An aspartate sits partway along a helix of the target, an MGMT family protein from Hallella, offering its negative charge to an approaching nanobody. Other polar side chains surround it, and a hydrophobic patch lies next door. Structures and outcomes here are all computed, with no laboratory measurement behind them.

The target: MKDAKADKRREFVEAVYDIVRQIPTGRVLTYGQVATLAGCPHHARQVGFWLSRVPEDMHLPCHRVINSAGRLSPVFPEQRERLVQDGVLFKSNGCVDMNRCQWKL

The starting nanobody: QVQLQESGGGLVQAGGSLRLSCAASGNIFSIYSTGWYRQAPGKEREFVAAIFVGGITAYADSVKGRFTISRDNAKNTVYLQMNSLKPEDTAVYYCASNGRTYWGQGTQVTVSS

Predicted structure:
């Protein structure tokens, strides 16, 4: 017999993976956008938690998820390089140019 | 295992309309996003439209204002309403779910000038 709360958590994690997998090369989403698209708009911190635990063999483009200000994660040192390789544009202050690169849904 | 089947393709004159359907073998559209992709001869498969779990939709710039994606959970079906069709919309249209993990077989859309 499965716990209903564990099933809902699993469904949320699967929805997060599904959304992140779809982010186009050269585009980014915010943690809040991913949470909203997953049907759980108040769970942006949970998105960050689960993306930090993605198994390496899944090859998810987690580098394409950033905060609403366009600031990169301080604990993801290769994130900038991967975004540059995607063609993502940066402002002079080091943040992503969200006006040009945010995936507009 | 999830199975997706597209239908509704065909030959239509420019300016016309078609409605594509994507039926799933299980109730997956409440858990996973679903999208439409297309591939013209000699070109790479490209994104057309998506509908997410929460109901938010997304479109490629080339189809915004002309195409509408929708979902009917009672029928386990996702639709793509295509209006104001152009010859450049000619392609095989594919339904995909859970990102691009599950794919249908495709349905041909041909728009004559």
């Amino acid at each position: 017999m499965k716990d209903a709360k564990a099933d809902k958590r699993r469904e949320f994690v699967e929805a997060v993976y599904d959304i992140v997998r779809q982010i186009p090369t050269g585009r980014v989403l915010t943690y809040g956008q991913v949470a909203t698209l997953a049907g759980c708009p108040h769970h942006a911190r949970q998105v960050g938690f689960w993306l930090s635990r993605v198994p390496e063999d899944m090859h998810l483009p987690c580098h394409r998820v950033i905060n609403s200000a366009g600031r990169l994660s301080p604990v993801f040192p290769e994130q900038r390089e991967r975004l540059v390789q995607d063609g993502v544009l940066f402002k002079s202050n080091g943040c992503v140019d969200m006006n040009r690169c945010q995936w507009k849904l | 295992q999830v199975q997706l089947q597209e239908s509704g393709g065909g030959l239509v004159q420019a300016g016309g309309s078609l409605r594509l359907s994507c039926a799933a073998s299980g109730n997956i559209f409440s858990i996973y996003s679903t999208g439409w992709y297309r591939q013209a001869p000699g070109k790479e498969r490209e994104f057309v439209a998506a509908i997410f779990v929460g109901g938010i939709t997304a479109y490629a710039d080339s189809v915004k204002g002309r195409f509408t994606i929708s979902r009917d959970n009672a029928k386990n079906t996702v639709y793509l309403q295509m209006n104001s069709l152009k010859p450049e919309d000619t392609a095989v249209y594919y339904c995909a779910s859970n990102g691009r993990t599950y794919w249908g077989q495709g349905t041909q859309v041909t728009v004559s000038s």

Residues are numbered sequentially along each chain, without an antibody scheme. The aspartate is the target's Asp18. Mutations are always in the nanobody, and the residues they contact belong to the target. Each variant is built on and compared with the working design, the best so far, which begins as the starting nanobody.

Q: Gly99 in CDR3 hydrogen-bonds to Asp18 through its backbone. Does Gly99Pro give better predicted affinity?

A: No, poorer. The variant has no reliably modelled pose. Proline lacks a backbone NH to donate, so it probably forfeits the bond to Asp18.

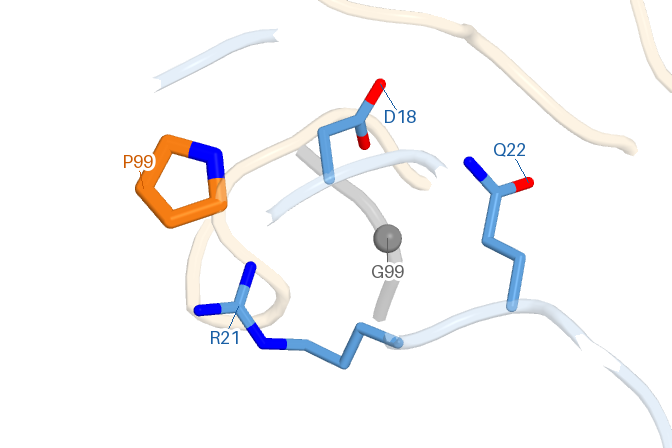
Gly99Pro overlaid on the earlier pose near Asp18, Arg21 and Gln22, with the old side chain gray, the new one orange and target residues blue. Here and below, any dashes link polar atoms that lie close in one sampled model; the text follows the consensus of the predictions, so the two can differ.

Q: Gly54 in CDR2 makes a backbone-to-backbone hydrogen bond with Leu37, while Arg100 in CDR3 grazes Arg21. Gly54Phe with Arg100Asn would impair recognition: true?

A: True, in the prediction, and the pose becomes uncertain. A phenyl ring may crowd the close approach of the two backbones, though either mutation could be responsible.

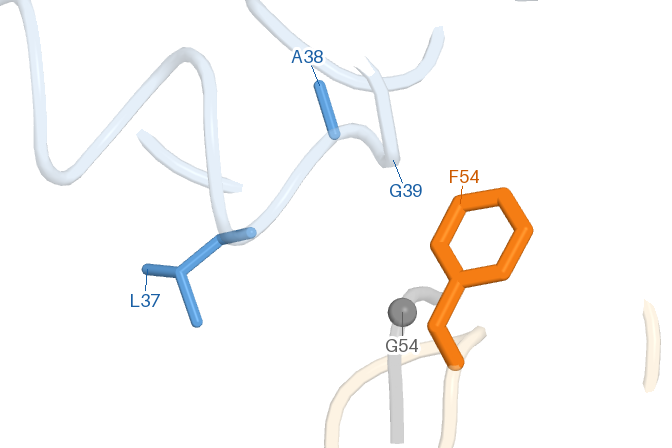
Gly54Phe beside the target's Leu37, Ala38 and Gly39.

Q: Ser33 in CDR1 hydrogen-bonds to Asp18 and Gln22, and its backbone also bonds to Asp18. Does Ser33Gly favour binding or disfavour it?

A: It is predicted to disfavour it, leaving no dependable pose. Glycine removes the hydroxyl that links these polar residues, and may loosen the loop too.

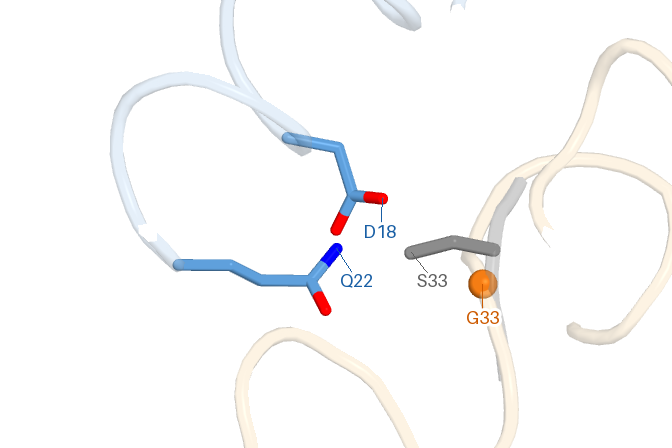
Ser33Gly with the target's Asp18 and Gln22.

Q: Phe52 in CDR2 rests against Ile19, Leu37 and Trp103, while Thr101 in CDR3 has no lasting contact. Do Phe52Leu and Thr101Val make a better or a worse binder?

A: A far worse one, computationally, with no convincing placement. Leucine is hydrophobic but may not fill the space as a flat ring does. The valine's share is unknown.

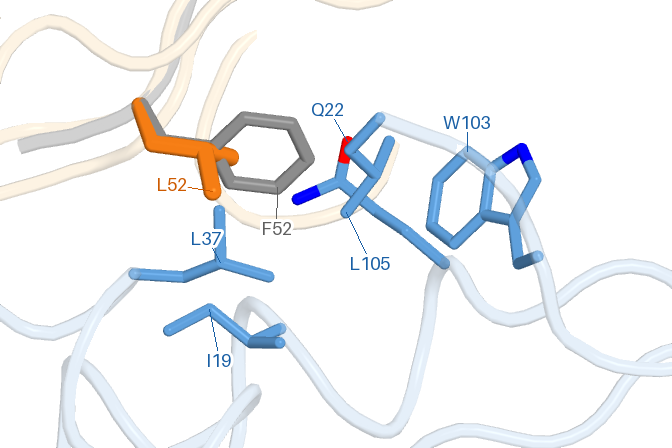
Phe52Leu overlaid on the earlier pose near Ile19, Leu37 and Trp103.

Q: With the same Phe52 nestled against Ile19, Leu37 and Trp103, what is the effect of Phe52Tyr?

A: Negative, by prediction, and the pose is unresolved. Tyrosine adds only a hydroxyl, which suggests that this hydrophobic spot lacks room or a hydrogen-bonding partner for it.

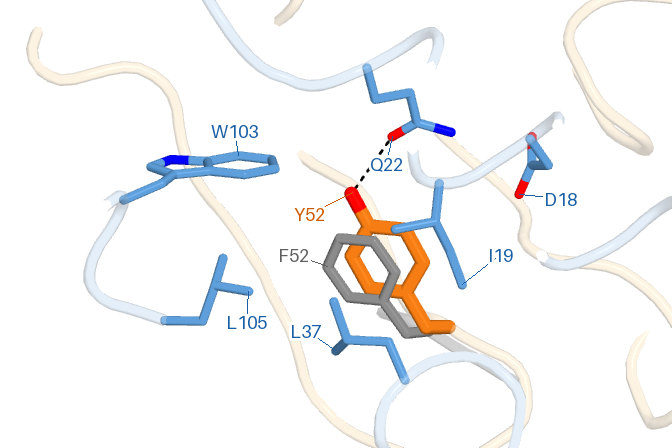
Phe52Tyr among the target's Ile19, Gln22, Leu37 and Trp103.

Q: Phe52Ser replaces the ring on the hydrophobic patch, and Gly99Leu changes the residue whose backbone bonds to Asp18. Does the pair improve expected affinity?

A: No, it is far poorer, without a trustworthy pose. Tiny, polar serine would leave the patch largely uncovered. That alone could explain the drop, so we learn little about leucine at 99.

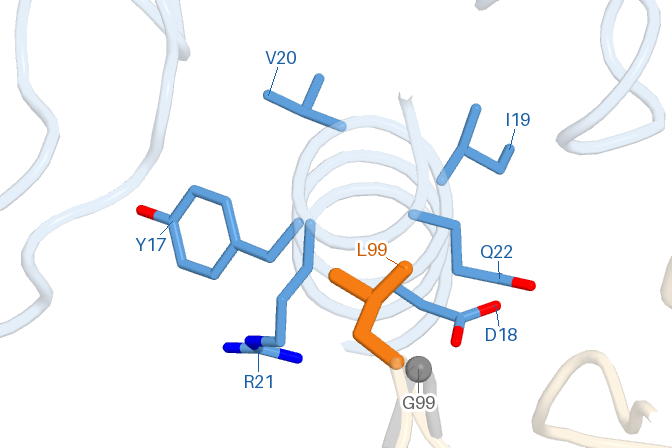
Gly99Leu overlaid on the earlier pose near Asp18, Arg21 and Gln22.

Q: Tyr32 in CDR1 only brushes Glu14 and Asp18. Tyr32Thr would impair recognition: true?

A: Not true; predicted recognition stays about steady. Threonine still brushes Asp18, while the nanobody's Ile31 loses its packing against Glu11. Neither the ring nor that contact seems essential here. The working design keeps tyrosine.

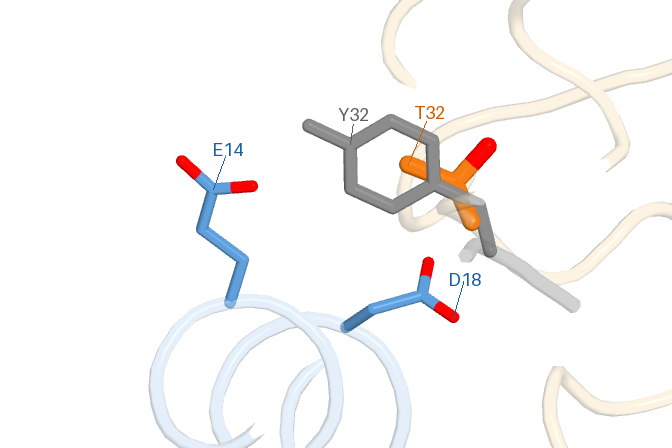
Tyr32Thr beside the target's Glu14 and Asp18.

Q: Ile31 in CDR1 leans on Glu11, and Ile56 in CDR2 on Leu37. Do Ile31Met and Ile56Met together favour binding or disfavour it?

A: They disfavour it in the model, which finds no secure pose. Long, flexible methionine may fit less neatly than a compact side chain, but the two positions cannot be separated.

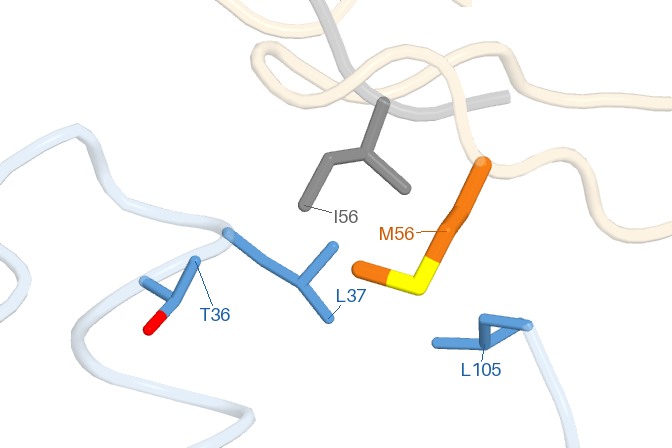
Ile56Met near the target's Thr36, Leu37 and Leu105.

Q: Phe52 covers Ile19, Leu37 and Trp103, and Asn98 in CDR3 hydrogen-bonds to Arg21. Would you expect a better or a worse binder from Phe52Val with Asn98His?

A: The prediction is far worse, and the placement is unreliable. Valine is probably too short to span the patch, although histidine may also contribute.

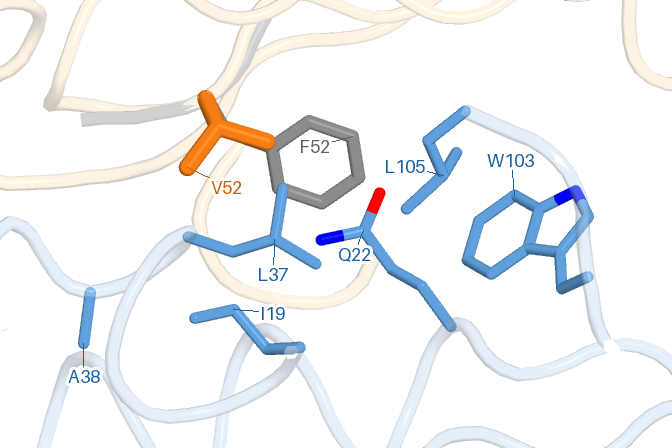
Phe52Val overlaid on the earlier pose near Ile19, Leu37 and Trp103.

Q: Asn98 bonds to Arg21, which Arg100 just reaches. How do Asn98Tyr and Arg100His affect binding?

A: Negatively, according to the calculation, with no clear pose. The pair adds bulky rings and gives up most of a positive charge near the acidic Glu14 and Asp18. Either could matter.

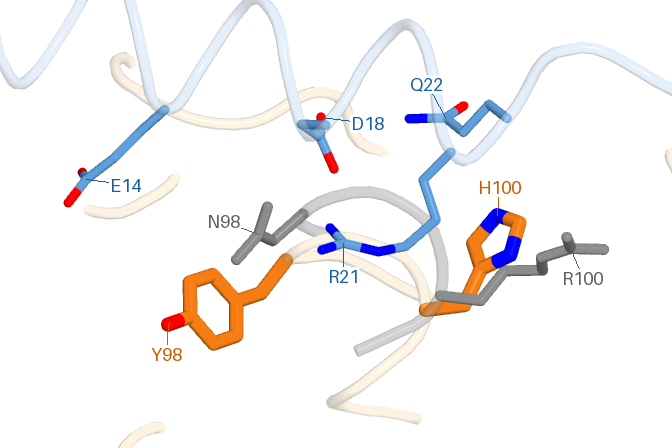
Asn98Tyr and Arg100His near the target's Glu14, Asp18 and Arg21.

Q: Ile56 lies against Leu37. Does Ile56Pro raise predicted affinity?

A: No, it is about equal. Proline also packs against Leu37, so a compact hydrocarbon side chain seems sufficient, and the loop apparently tolerates the rigid ring. Isoleucine stays.

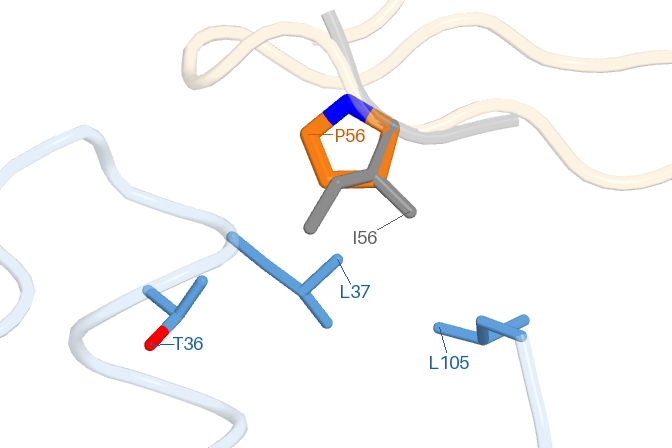
Ile56Pro near the target's Thr36, Leu37 and Leu105.

Q: Ala58 in CDR2 hardly reaches Trp103 and Leu105. Ala58Arg would impair recognition: true?

A: Not true; recognition is predicted to improve. Arginine packs against both residues, and the nanobody's Tyr32 now settles against Glu14. The long side chain probably closes a gap that alanine leaves, and its charged tip may suit tryptophan's electron-rich ring. Arg58 joins the working design.

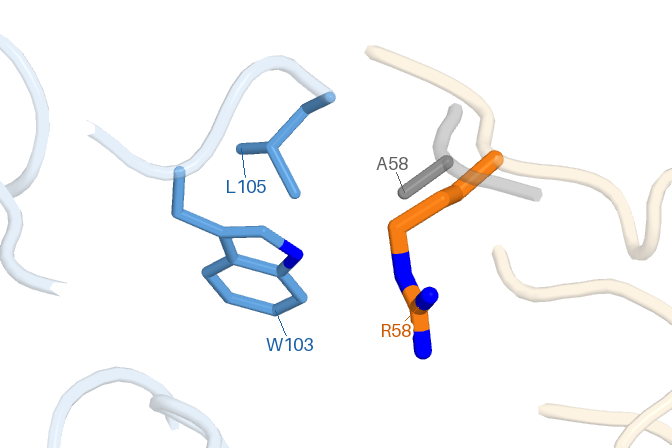
Ala58Arg with the target's Trp103 and Leu105.

Q: Gly99 holds Asp18 by its backbone alone. Does Gly99Tyr favour binding or disfavour it?

A: It favours predicted binding. Tyrosine keeps the backbone bond and lays its ring against Arg21 and Gln22. Unlike proline, it retains the NH, so it likely adds contact surface without giving up the anchor. The working design now carries Arg58 and Tyr99.

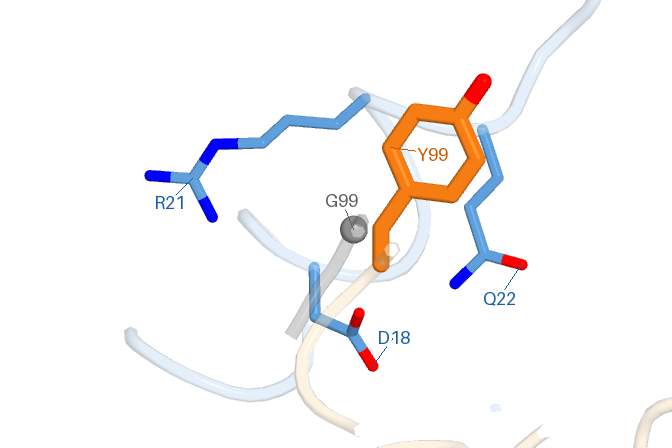
Gly99Tyr beside the target's Asp18, Arg21 and Gln22.

Q: Ser33 bonds to both Asp18 and Gln22. Does Ser33Thr make a better or a worse binder?

A: Neither; the modelled result is comparable. Threonine preserves the hydrogen bonds and adds packing against Gln22. The shared hydroxyl appears to matter more than the extra methyl, and the working design keeps serine.

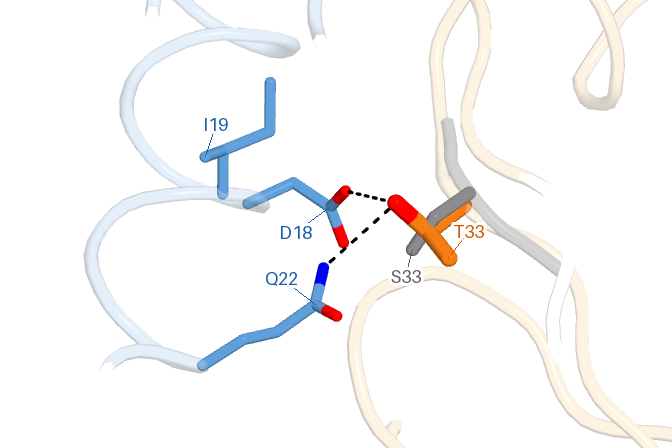
Ser33Thr with the target's Asp18, Ile19 and Gln22.

Q: Val53 in CDR2 sits against Ala38. What is the effect of Val53Phe?

A: Negative, and the predicted loss is large, with no credible pose. Valine meets the end of a target helix, where there is probably too little space for a phenyl ring.

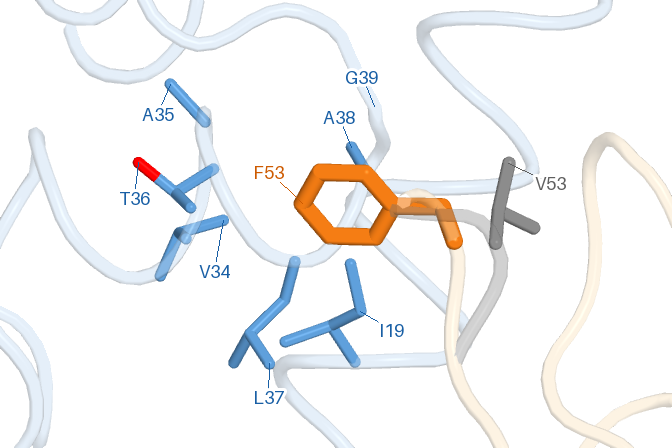
Val53Phe overlaid on the earlier pose near Leu37, Ala38 and Gly39.

Q: In the current working design, Phe52 contacts Ile19, Gln22, Leu37 and Leu105. Does Phe52Glu give better computed affinity?

A: No, far poorer, and the pose is in doubt. Burying a carboxylate among mostly hydrophobic residues is likely costly, and the ring's packing would go as well.

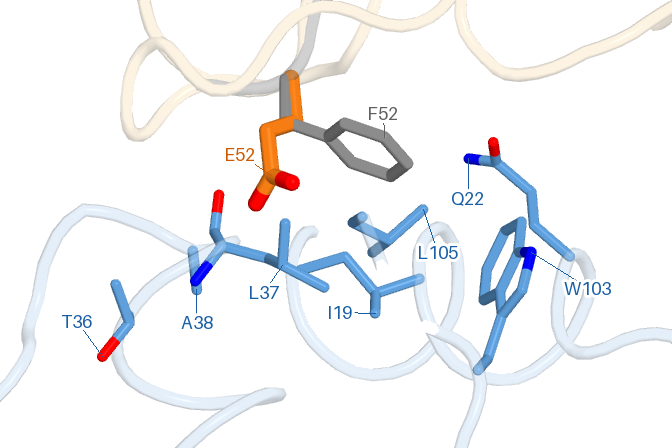
Phe52Glu overlaid on the earlier pose near Ile19, Gln22, Leu37 and Leu105.

Q: Gly54 pairs its backbone with that of Leu37. Gly54His would impair recognition: true?

A: True, and severely so in the prediction, which offers no firm pose. This time the position changes alone. As with phenylalanine, the ring may not fit, or the turn may need a backbone shape that glycine adopts most easily.

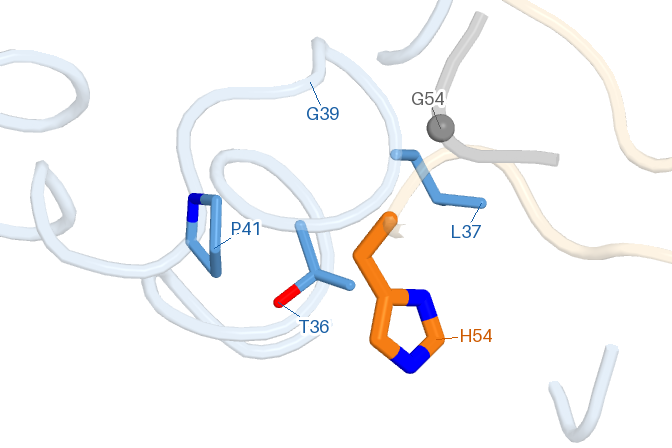
Gly54His near the target's Thr36, Leu37, Gly39 and Pro41.

Q: Ser33 hydrogen-bonds to Asp18 and Gln22, and Asn98 to Arg21. Do Ser33Thr and Asn98Lys together favour binding or disfavour it?

A: They strongly favour predicted binding, and both are kept. Thr33 again holds the hydrogen bonds and packs against Gln22, which the nanobody's Phe52 no longer does. Lys98 drops the Arg21 bond and only skims Glu14 and Asp18. Since Ser33Thr alone changes little, the gain points to lysine, by itself or in combination. The contacts do not explain its size, though attraction to the nearby acidic residues is plausible.

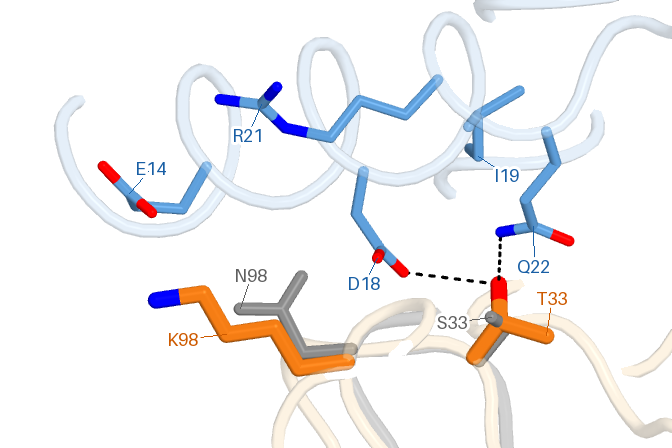
Ser33Thr and Asn98Lys near the target's Glu14, Asp18, Arg21 and Gln22.

That variant is the best overall. With Ser33Thr, Ala58Arg, Asn98Lys and Gly99Tyr, it is predicted to bind far better than the starting nanobody, and its interface is modelled with confidence.

The final design: QVQLQESGGGLVQAGGSLRLSCAASGNIFSIYTTGWYRQAPGKEREFVAAIFVGGITRYADSVKGRFTISRDNAKNTVYLQMNSLKPEDTAVYYCASKYRTYWGQGTQVTVSS

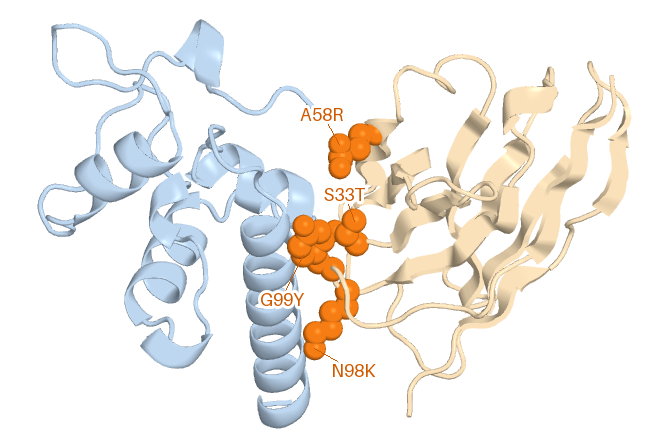
The final complex, with the target pale blue, the nanobody pale orange and the side chains that differ from the start as orange spheres.

So what does this target want? Along its polar helix, the predictions favour a small hydroxyl side chain at nanobody position 33, bonding to Asp18 and Gln22, and tyrosine at 99, holding Asp18 by the backbone while covering Arg21 and Gln22. They favour lysine at 98 near Glu14 and Asp18, at least alongside Thr33. The nanobody's Tyr32 ends up bonded to Glu14, though threonine serves about as well in the starting design.

On the hydrophobic side, they favour phenylalanine at 52 against Ile19, Leu37 and Leu105, and arginine at 58 reaching Trp103 and Leu105. The CDR2 turn does best staying compact, with Val53 and Gly54 bonding to the backbone of Leu37, and isoleucine or proline at 56 resting against it. The changes to avoid, by these predictions, are rings at 53 or 54, proline at 99, loss of the hydroxyl at 33, and smaller, polar or charged replacements for Phe52.